Scientist: Our target is the Metallophosphoesterase TT1561-like domain-containing protein from candidate division MSBL1. Which part of its surface does the binder cover?

Colleague: A mostly greasy one: one face of a helix, the neighbouring strands and the loops beside them, with a few charged residues near the rim. Every structure and every shift in binding we discuss is a computer prediction, not a measurement.

Scientist: Here are the two chains, each numbered from its first residue.
Target: MDLKHKPRLDFFLSHEAPLGYADLDWRTGGEHYGIDVVRELLDALKPRFFLTGHIHSQQVEFCEGSWVINVGYGVEEEFVIIDLDVERIELYEGTHRRLETVDLSEPEKVVPKQHRG
Starting binder, 63 residues: VRYYSEEGSPEELLENLDELLDAELEEVEEEAIIEPSFRVIVEGRRIRISFFDDTPDFGILNV

Here is the predicted structure of the unmutated complex.
């Protein structure tokens, strides 16, 4: 299938994280827990947003045109809001506790929080 | 807003990407909870996403 002739996906949601992006467990600080085959999905689909959970650690990175977002864990009241009008990712722990915002127009400002030295 | 989800392995999905991309999407109401495991809430152009530990393994949302 020739994917370059298909409309770009807006959101792709994957339970497992792609190896190398948004796949760190904040408790360990340095190891990537993503799956290499899921990374192949990211590379093949190149959605505007690739959202994942499983690792329970909120993270935002940018991979060659795709925003890769680990949403965290909903039982812990972690979620994200993506606002397409103001072009912003908002990370939450609880409805009234917005912890971080990421500007979609400035991907160069995204730095992995714990694994780039 | 249109949504689709499925269960499976990432290896199987890679082998069948054309089927994924051609899947019939469901029309979703604004302010709807689309999928309990992903819990997607749509309010116009604000999309709230949460993840829980359950199925399905993959989803697509187009706005």
């Amino acid at each position: 299938m020739d994917l370059k002739h298909k409309p770009r996906l807006d959101f792709f949601l994957s339970h497992e994280a792609p190896l190398g992006y948004a796949d760190l467990d904040w408790r360990t600080g340095g190891e990537h827990y993503g799956i290499d085959v899921v990374r192949e999905l990211l590379d093949a689909l190149k959605p505007r947003f690739f959202l994942t959970g499983h690792i329970h650690s909120q993270q935002v990175e940018f991979c060659e045109g795709s925003w890769v977002i680990n949403v965290g864990y909903g039982v812990e009241e972690e979620f994200v809001i993506i606002d397409l009008d103001v072009e912003r990712i908002e990370l939450y722990e609880g409805t009234h506790r917005r912890l971080e915002t990421v500007d979609l127009s400035e991907p160069e400002k995204v730095v992995p929080k714990q694994h780039r030295g | 807003v249109r949504y689709y989800s499925e269960e499976g392995s990432p290896e199987e999905l890679l082998e069948n990407l054309d089927e994924l991309l051609d899947a019939e999407l469901e029309e979703v109401e604004e302010e709807a909870i689309i999928e309990p495991s992903f819990r997607v809430i749509v309010e116009g152009r604000r999309i709230r996403i949460s993840f829980f530990d359950d199925t399905p393994d993959f989803g697509i949302l187009n706005v």

Colleague: The binder's first helix lies against target helix residues V37, V38, L41 and L45. Its fourth strand pairs with the target strand around V80 and I82, and its fifth pairs with the one around F11 and L13.

Scientist: The first round is G59A/L61I, on the fifth strand. Binder G59 pairs through its backbone with target L13. L61 pairs with F11 the same way and rests its side chain there. What happens?

Colleague: The change is predicted to leave binding about the same, so the start remains the best design so far. Both backbone pairings survive, and I61 also reaches target L13, while binder F51 loses S14. Isoleucine is as greasy as leucine, which probably explains the small effect.

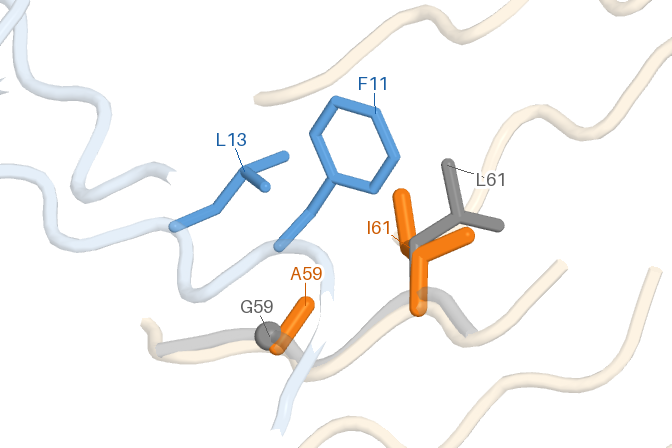
Close-up of G59A/L61I with target F11 and L13; the old side chains are gray, the new ones orange and the target's residues blue. In every panel, a dashed line is a polar contact in that particular model; some don't hold up in repeat predictions, and the text doesn't count them.

Scientist: Next, T55P/I60L/L61I, also from the start. T55 is in a loop off the target, I60 touches target L9 and F12, and L61 sits on F11.

Colleague: This one ranks better and becomes the best design so far, so all three changes carry forward. L60 keeps L9 and F12, and I61 again adds L13. On the helix, L17 gains target A44 and L20 gains L45, while L13 loses F12 and L21 loses L3 and L9. Proline may stiffen the loop, but the round can't say which change matters.

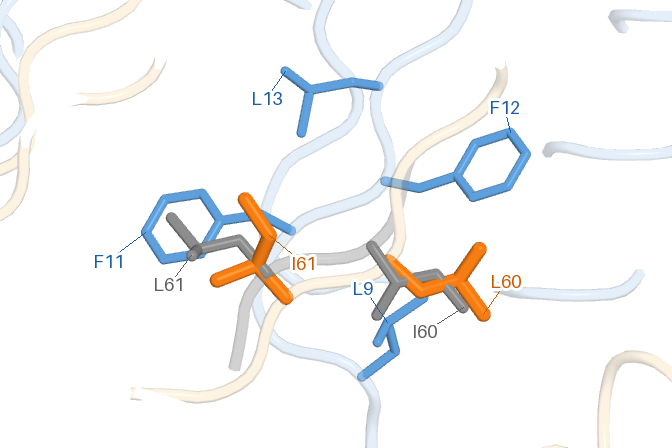
Close-up of I60L and L61I with target L9, F11, F12 and L13.

Scientist: Now R48I/D57T. On the fourth strand, R48 lies along target F79 and I81. D57, at the start of the fifth, only grazes L13, S14 and H15.

Colleague: The pair is expected to enhance affinity, and both changes are kept in the new best design so far. I48 holds I81 but gives up F79, and T57 just brushes L13. Nearby, R46 loses its salt bridge to target E90. My inference is that a greasy side chain suits I81 better than a charged one, though D57T may contribute.

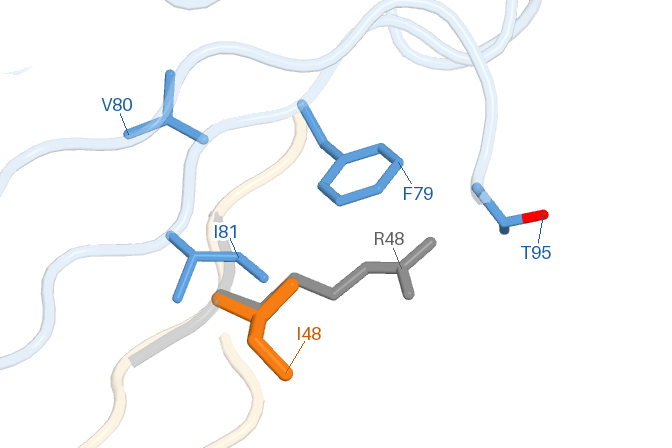
Close-up of R48I with target F79, V80, I81 and T95.

Scientist: What about L21F/F58L? Helix residue L21 makes a backbone H-bond to target K6, and strand residue F58 covers F12 and S14.

Colleague: It is predicted to destabilize the complex badly, so the best design so far stands. L58 still meets F12 and S14. F21 reaches L45 but loses the K6 bond, while L17 drops A44 and L20 drops L45. The larger ring at 21 may crowd the helix, though the smaller side chain at 58 could matter too.

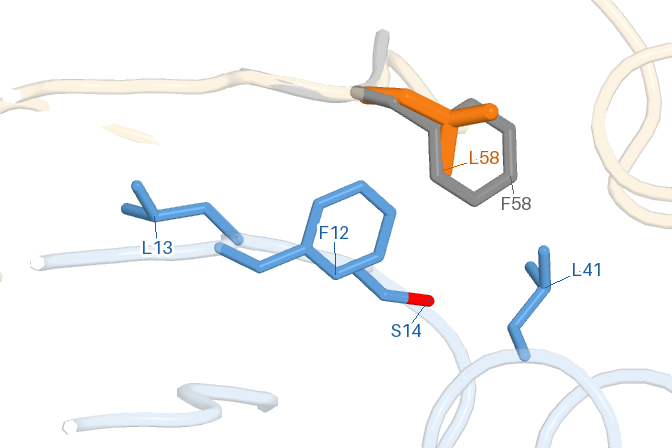
Close-up of F58L with target F12, L13, S14 and L41.

Scientist: And P10D/F58D? P10, on the helix, touches target V37 and V38, and F58 is again on F12 and S14.

Colleague: This ranks far worse and is dropped. The binder settles differently, and neither aspartate holds the target. E11 loses V37, and L14 loses E40 and L41. Both changes put a negative charge where the target is largely greasy, a likely reason, but their shares can't be separated.

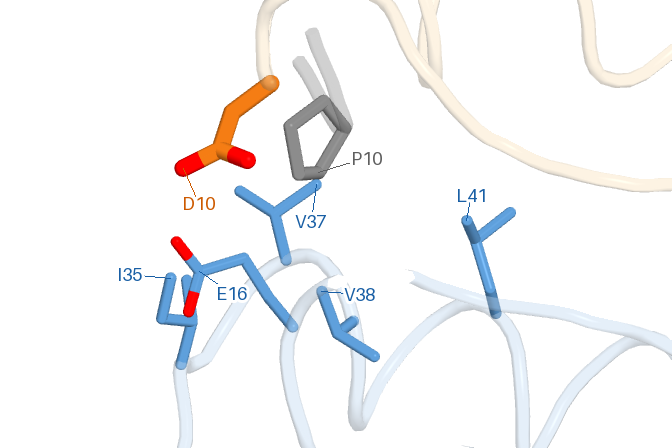
Close-up of P10D with target E16, I35, V37, V38 and L41.

Scientist: D22Q/I61K next. D22 sits loosely near target K6. I61 pairs with F11 through its backbone and touches F11 and L13.

Colleague: Binding is predicted to diminish sharply, and the best design so far is unchanged. Neither new side chain finds a partner. The binder moves, so that its V1 and R2 now meet target F11 and D10, and F51 loses L13, S14 and L51. Lysine's charge is probably a poor match for F11 and L13, though D22Q came along with it.

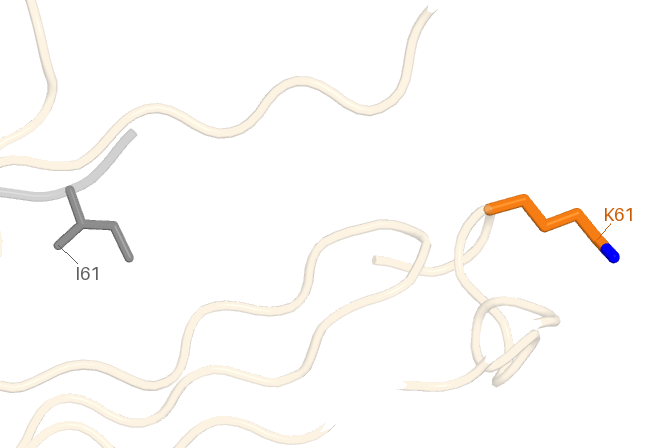
Close-up of I61K, with the old binder laid onto the new pose and no target residue close enough to be drawn.

Scientist: Then L21Q/F58Q, where L21 has its backbone bond to target K6 and F58 its contacts with F12 and S14?

Colleague: The complex is predicted to be strongly destabilized, and neither change is kept. Q21 touches K6 and L45 without the backbone bond, and Q58 touches nothing. F51 again loses L13, S14 and L51. Glutamine is polar, so it likely replaces F58's greasy contact poorly, but the two changes aren't separated.

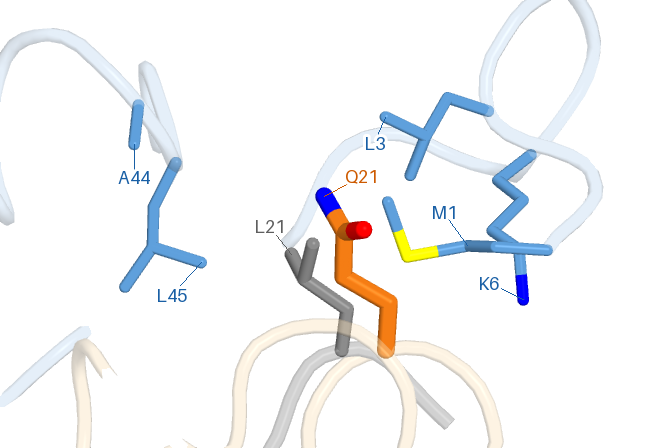
Close-up of L21Q with target M1, L3, K6, A44 and L45.

Scientist: I61H/N62W changes two neighbours. I61 covers target F11 and L13, while N62 touches L9 and its side chain H-bonds to the backbone of D10.

Colleague: That ranks far worse, so both original residues stay. H61 and W62 each lose the target, and F51 loses L13, S14 and L51. Tryptophan is much bulkier than asparagine and may not fit beside L9 and D10, but histidine could be as much to blame.

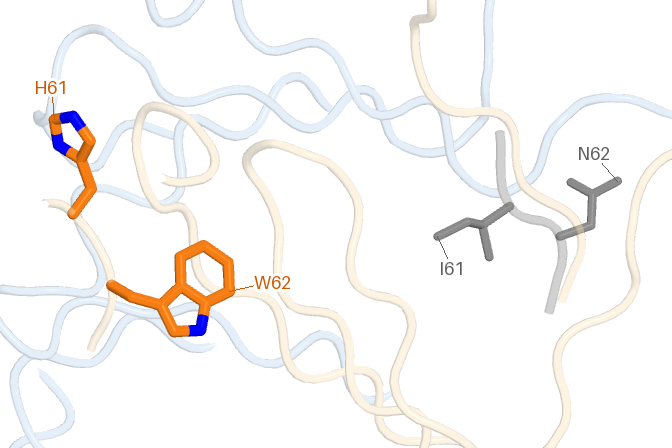
Close-up of I61H/N62W, with the old binder laid onto the new pose and no target residue close enough to be drawn.

Scientist: How does F58S/I61V do? F58 is on target F12 and S14, and I61 on F11 and L13.

Colleague: Affinity is expected to fall steeply, and the best design so far holds. The binder shifts, leaving S58 and V61 both without target contacts, while V1 and R2 take up F11 and D10. Serine is small and polar, so it can't fill the space of a phenylalanine. Valine is a milder swap, which makes F58S the likelier culprit, though not a proven one.

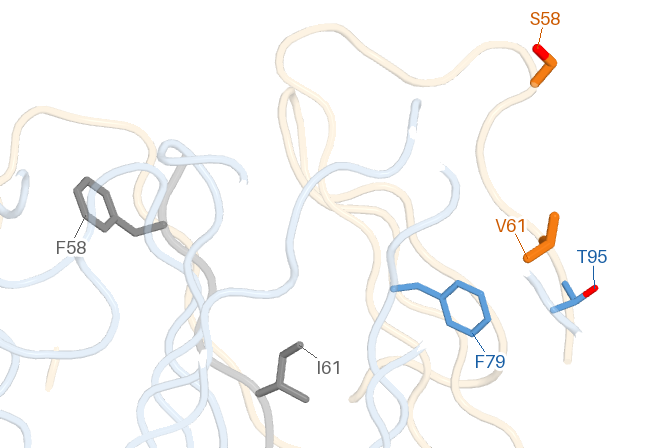
Close-up of F58S/I61V, with the old binder laid onto the new pose and target F79 and T95.

Scientist: S5V/I48R/G59A now. S5 is away from the target, I48 sits on I81, and G59 pairs with L13 through its backbone.

Colleague: The trio ranks worse, though not drastically, and is set aside. R48 touches both F79 and I81, A59 keeps its pairing, and R46 regains the salt bridge to E90, with target R88's like charge close by. More contacts but a poorer prediction: the contacts don't explain it.

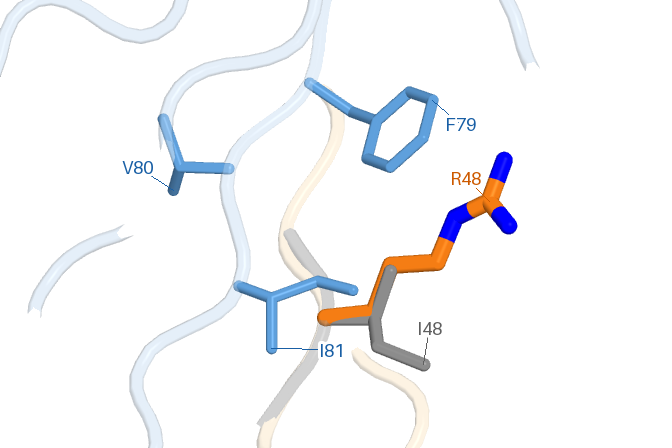
Close-up of I48R with target F79, V80 and I81.

Scientist: What of S50I/D53T/N62I? S50 lightly brushes target V71, G74, E78 and F79. D53 H-bonds to H56 and Y73, and N62 to the backbone of D10.

Colleague: It is predicted to diminish binding severely, so all three revert. I50 gains a firmer hold on F79, but T53 keeps only a touch on Y73, and I62 keeps L9 without the bond to D10. The lost H-bonds are a reasonable explanation, though the round can't rank the three.

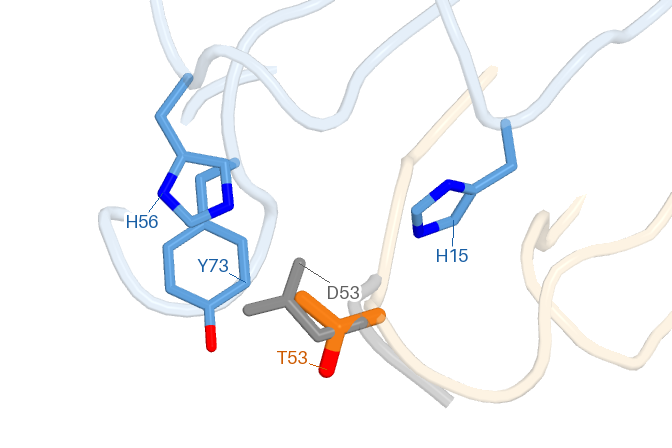
Close-up of D53T with target H15, H56 and Y73.

Scientist: L20F/S50D, then. L20 lies on target L45, and S50 still only brushes V71, G74, E78 and F79.

Colleague: Far worse again, in rank, and the best design so far remains. F20 swings from L45 to F12, and N62 loses L9. D50 stays loosely near V71, E78 and F79, where its negative charge may be repelled by E78. The altered helix contact is just as plausible a cause.

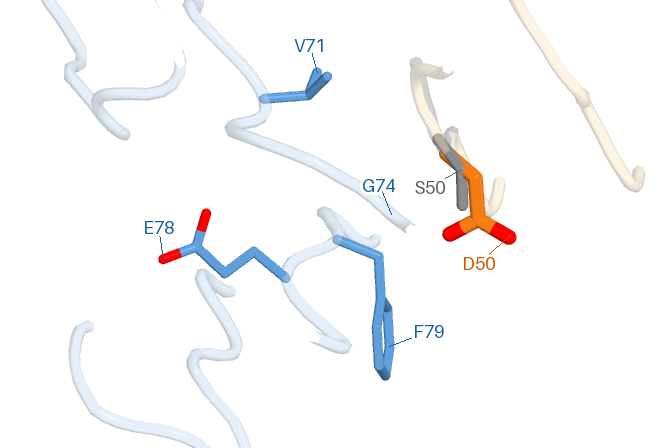
Close-up of S50D with target V71, G74, E78 and F79.

Scientist: And L14N/N62F? L14 touches target V37, E40 and L41 from the helix; N62 has L9 and its bond to D10.

Colleague: The complex is expected to be much less stable, and neither change survives. N14 keeps V37 and L41 and gains an H-bond to E40. F62 keeps L9 but loses D10, and L17 and L20 lose A44 and L45. A ring at 62 can't make the amide's H-bond, which may weigh more than the gain at 14.

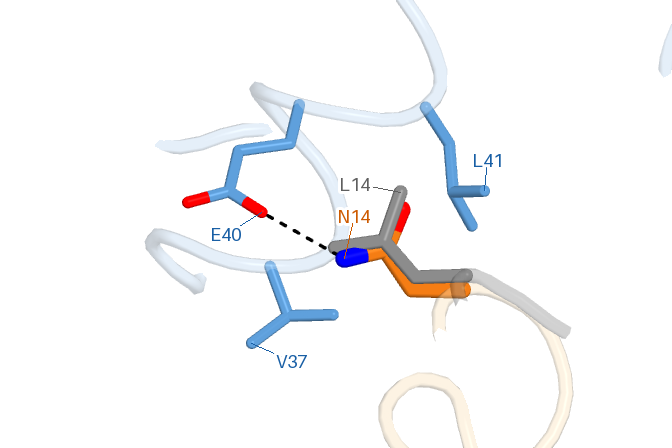
Close-up of L14N with target V37, E40 and L41.

Scientist: A23D/L25F is in the loop after the helix. A23 touches nothing, and L25 just grazes target L9.

Colleague: This ranks far worse, so the loop stays as it was. F25 meets L9 more firmly and D23 still touches nothing, yet L14 loses V37, L17 loses A44 and L20 loses L45. The bulkier ring may push the helix out of place, but A23D isn't ruled out.

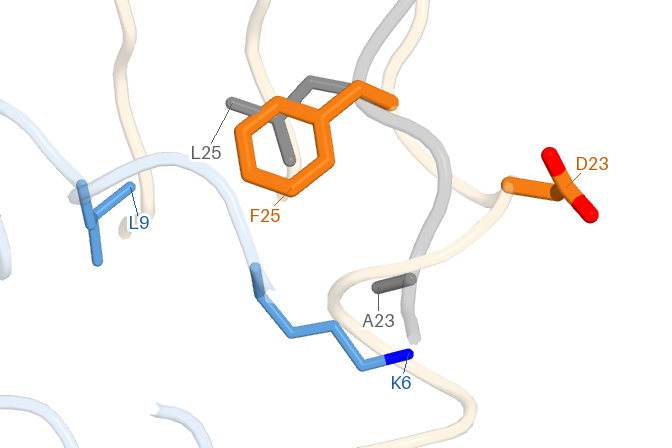
Close-up of A23D/L25F with target K6 and L9.

Scientist: L20Y/R45Q? L20 is on target L45. R45 makes a salt bridge with D85, and both its backbone and its side chain H-bond to the backbone of L84.

Colleague: Affinity is predicted to drop heavily, and both residues are retained. Y20 has no target contact. Q45 keeps the backbone pairing but loses the side-chain bond and the salt bridge. Glutamine has no charge to offer D85, a probable part of the cost, with L20Y perhaps adding its own.

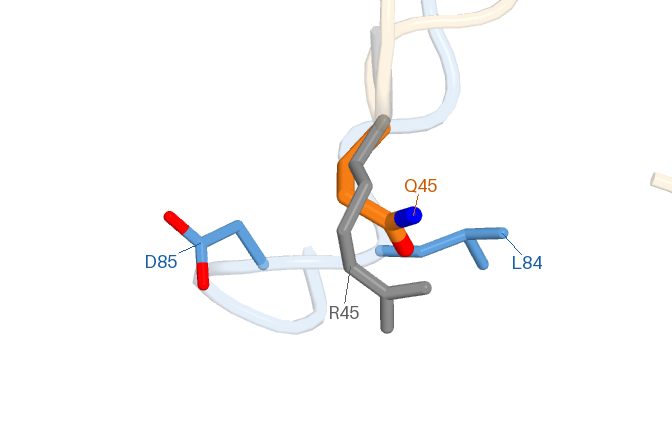
Close-up of R45Q with target L84 and D85.

Scientist: L20P/N62Q comes next, with L20 on target L45 and N62 on L9 and D10.

Colleague: It ranks worse, by a moderate margin, and isn't adopted. Q62 does well locally, bonding to the backbones of R8 and D10 and keeping L9. P20 touches nothing, and L17 loses A44. Proline disrupts helices, so L20P is the likelier problem, though the round doesn't isolate it.

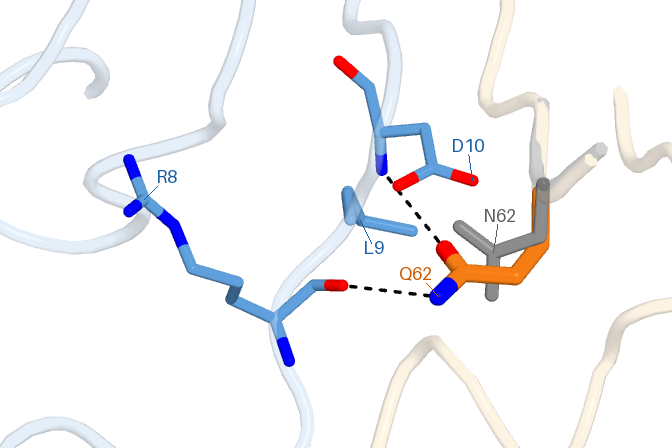
Close-up of N62Q with target R8, L9 and D10.

Scientist: E6G/I48R/G59A: E6 is off the target, I48 on I81, and G59 paired with L13.

Colleague: Binding is predicted to diminish, again moderately, and the best design so far keeps its place. R48 spans F79 and I81 and R46 bridges to E90, but F51 loses H15, D53 its bond to Y73, and F58 S14. I48R/G59A also came with S5V and fell short there, so that shared pair is the likely source.

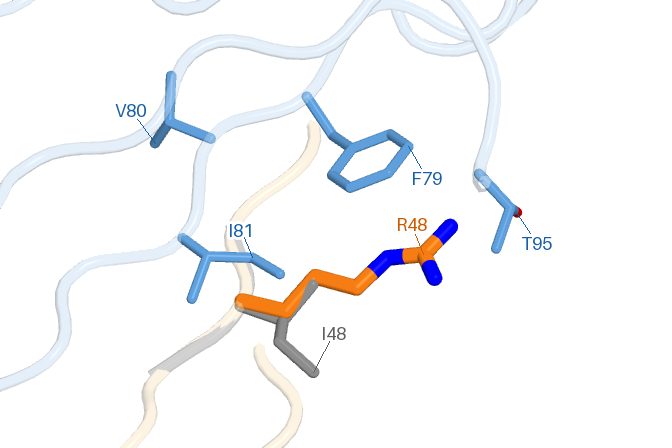
Close-up of I48R with target F79, V80, I81 and T95.

Scientist: And L13A/L14Q/T57Q? L13 touches target L41, L14 touches V37, E40 and L41, and T57 grazes L13.

Colleague: It is predicted to destabilize the complex greatly and is rejected. All three lose the target, the binder moves, and P10 and E11 come away from the target helix. Removing two greasy leucines is the likely reason, with T57Q's part unknown.

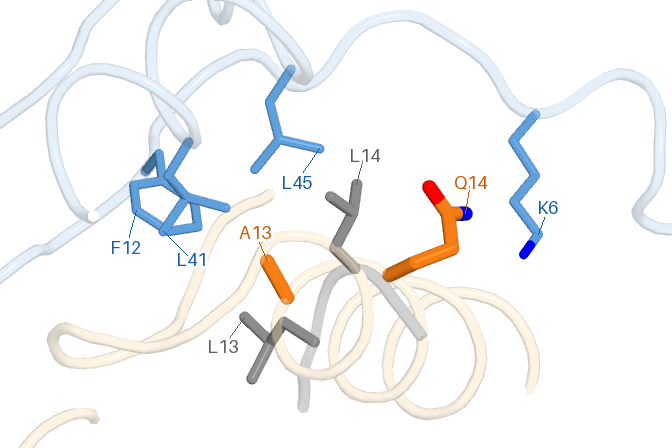
Close-up of L13A/L14Q, with the old binder laid onto the new pose and target K6, F12, L41 and L45.

Scientist: So which design finishes on top?

Colleague: The one from the R48I/D57T round, which also carries T55P, I60L and L61I. It ranks far better than the start.
Final binder: VRYYSEEGSPEELLENLDELLDAELEEVEEEAIIEPSFRVIVEGRRIIISFFDDPPTFGLINV

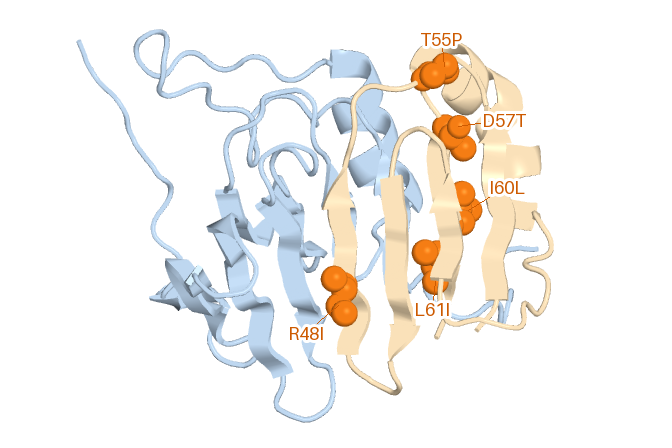
The whole final complex, target pale blue and binder pale orange, with the side chains that differ from the start as orange spheres.

Scientist: What does this target want from a binder?

Colleague: The predictions favor a greasy helix face: P10, L13, L14, L17 and L20 against target V37, V38, L41, A44 and L45. Polar, charged or reshaped side chains there came only in rounds that ranked worse. On the fifth strand they favor F58 over L, D, Q or S, and I61 over K, H or V, beside target F11, F12, L13 and S14. Those changes always came in company, so each one's share is uncertain.

Scientist: And the polar positions?

Colleague: Keep N62, which bonds to D10's backbone; W, I and F lose that bond, while Q keeps it but was tested only alongside L20P. Keep D53 for H56 and Y73, and R45 for D85. At 48, isoleucine looks better than arginine near I81, with some doubt because other changes came along. Above all, avoid charge against the greasy patches and bulk that disturbs the helix, and don't trust a new contact by itself: several rounds gained contacts and still ranked worse.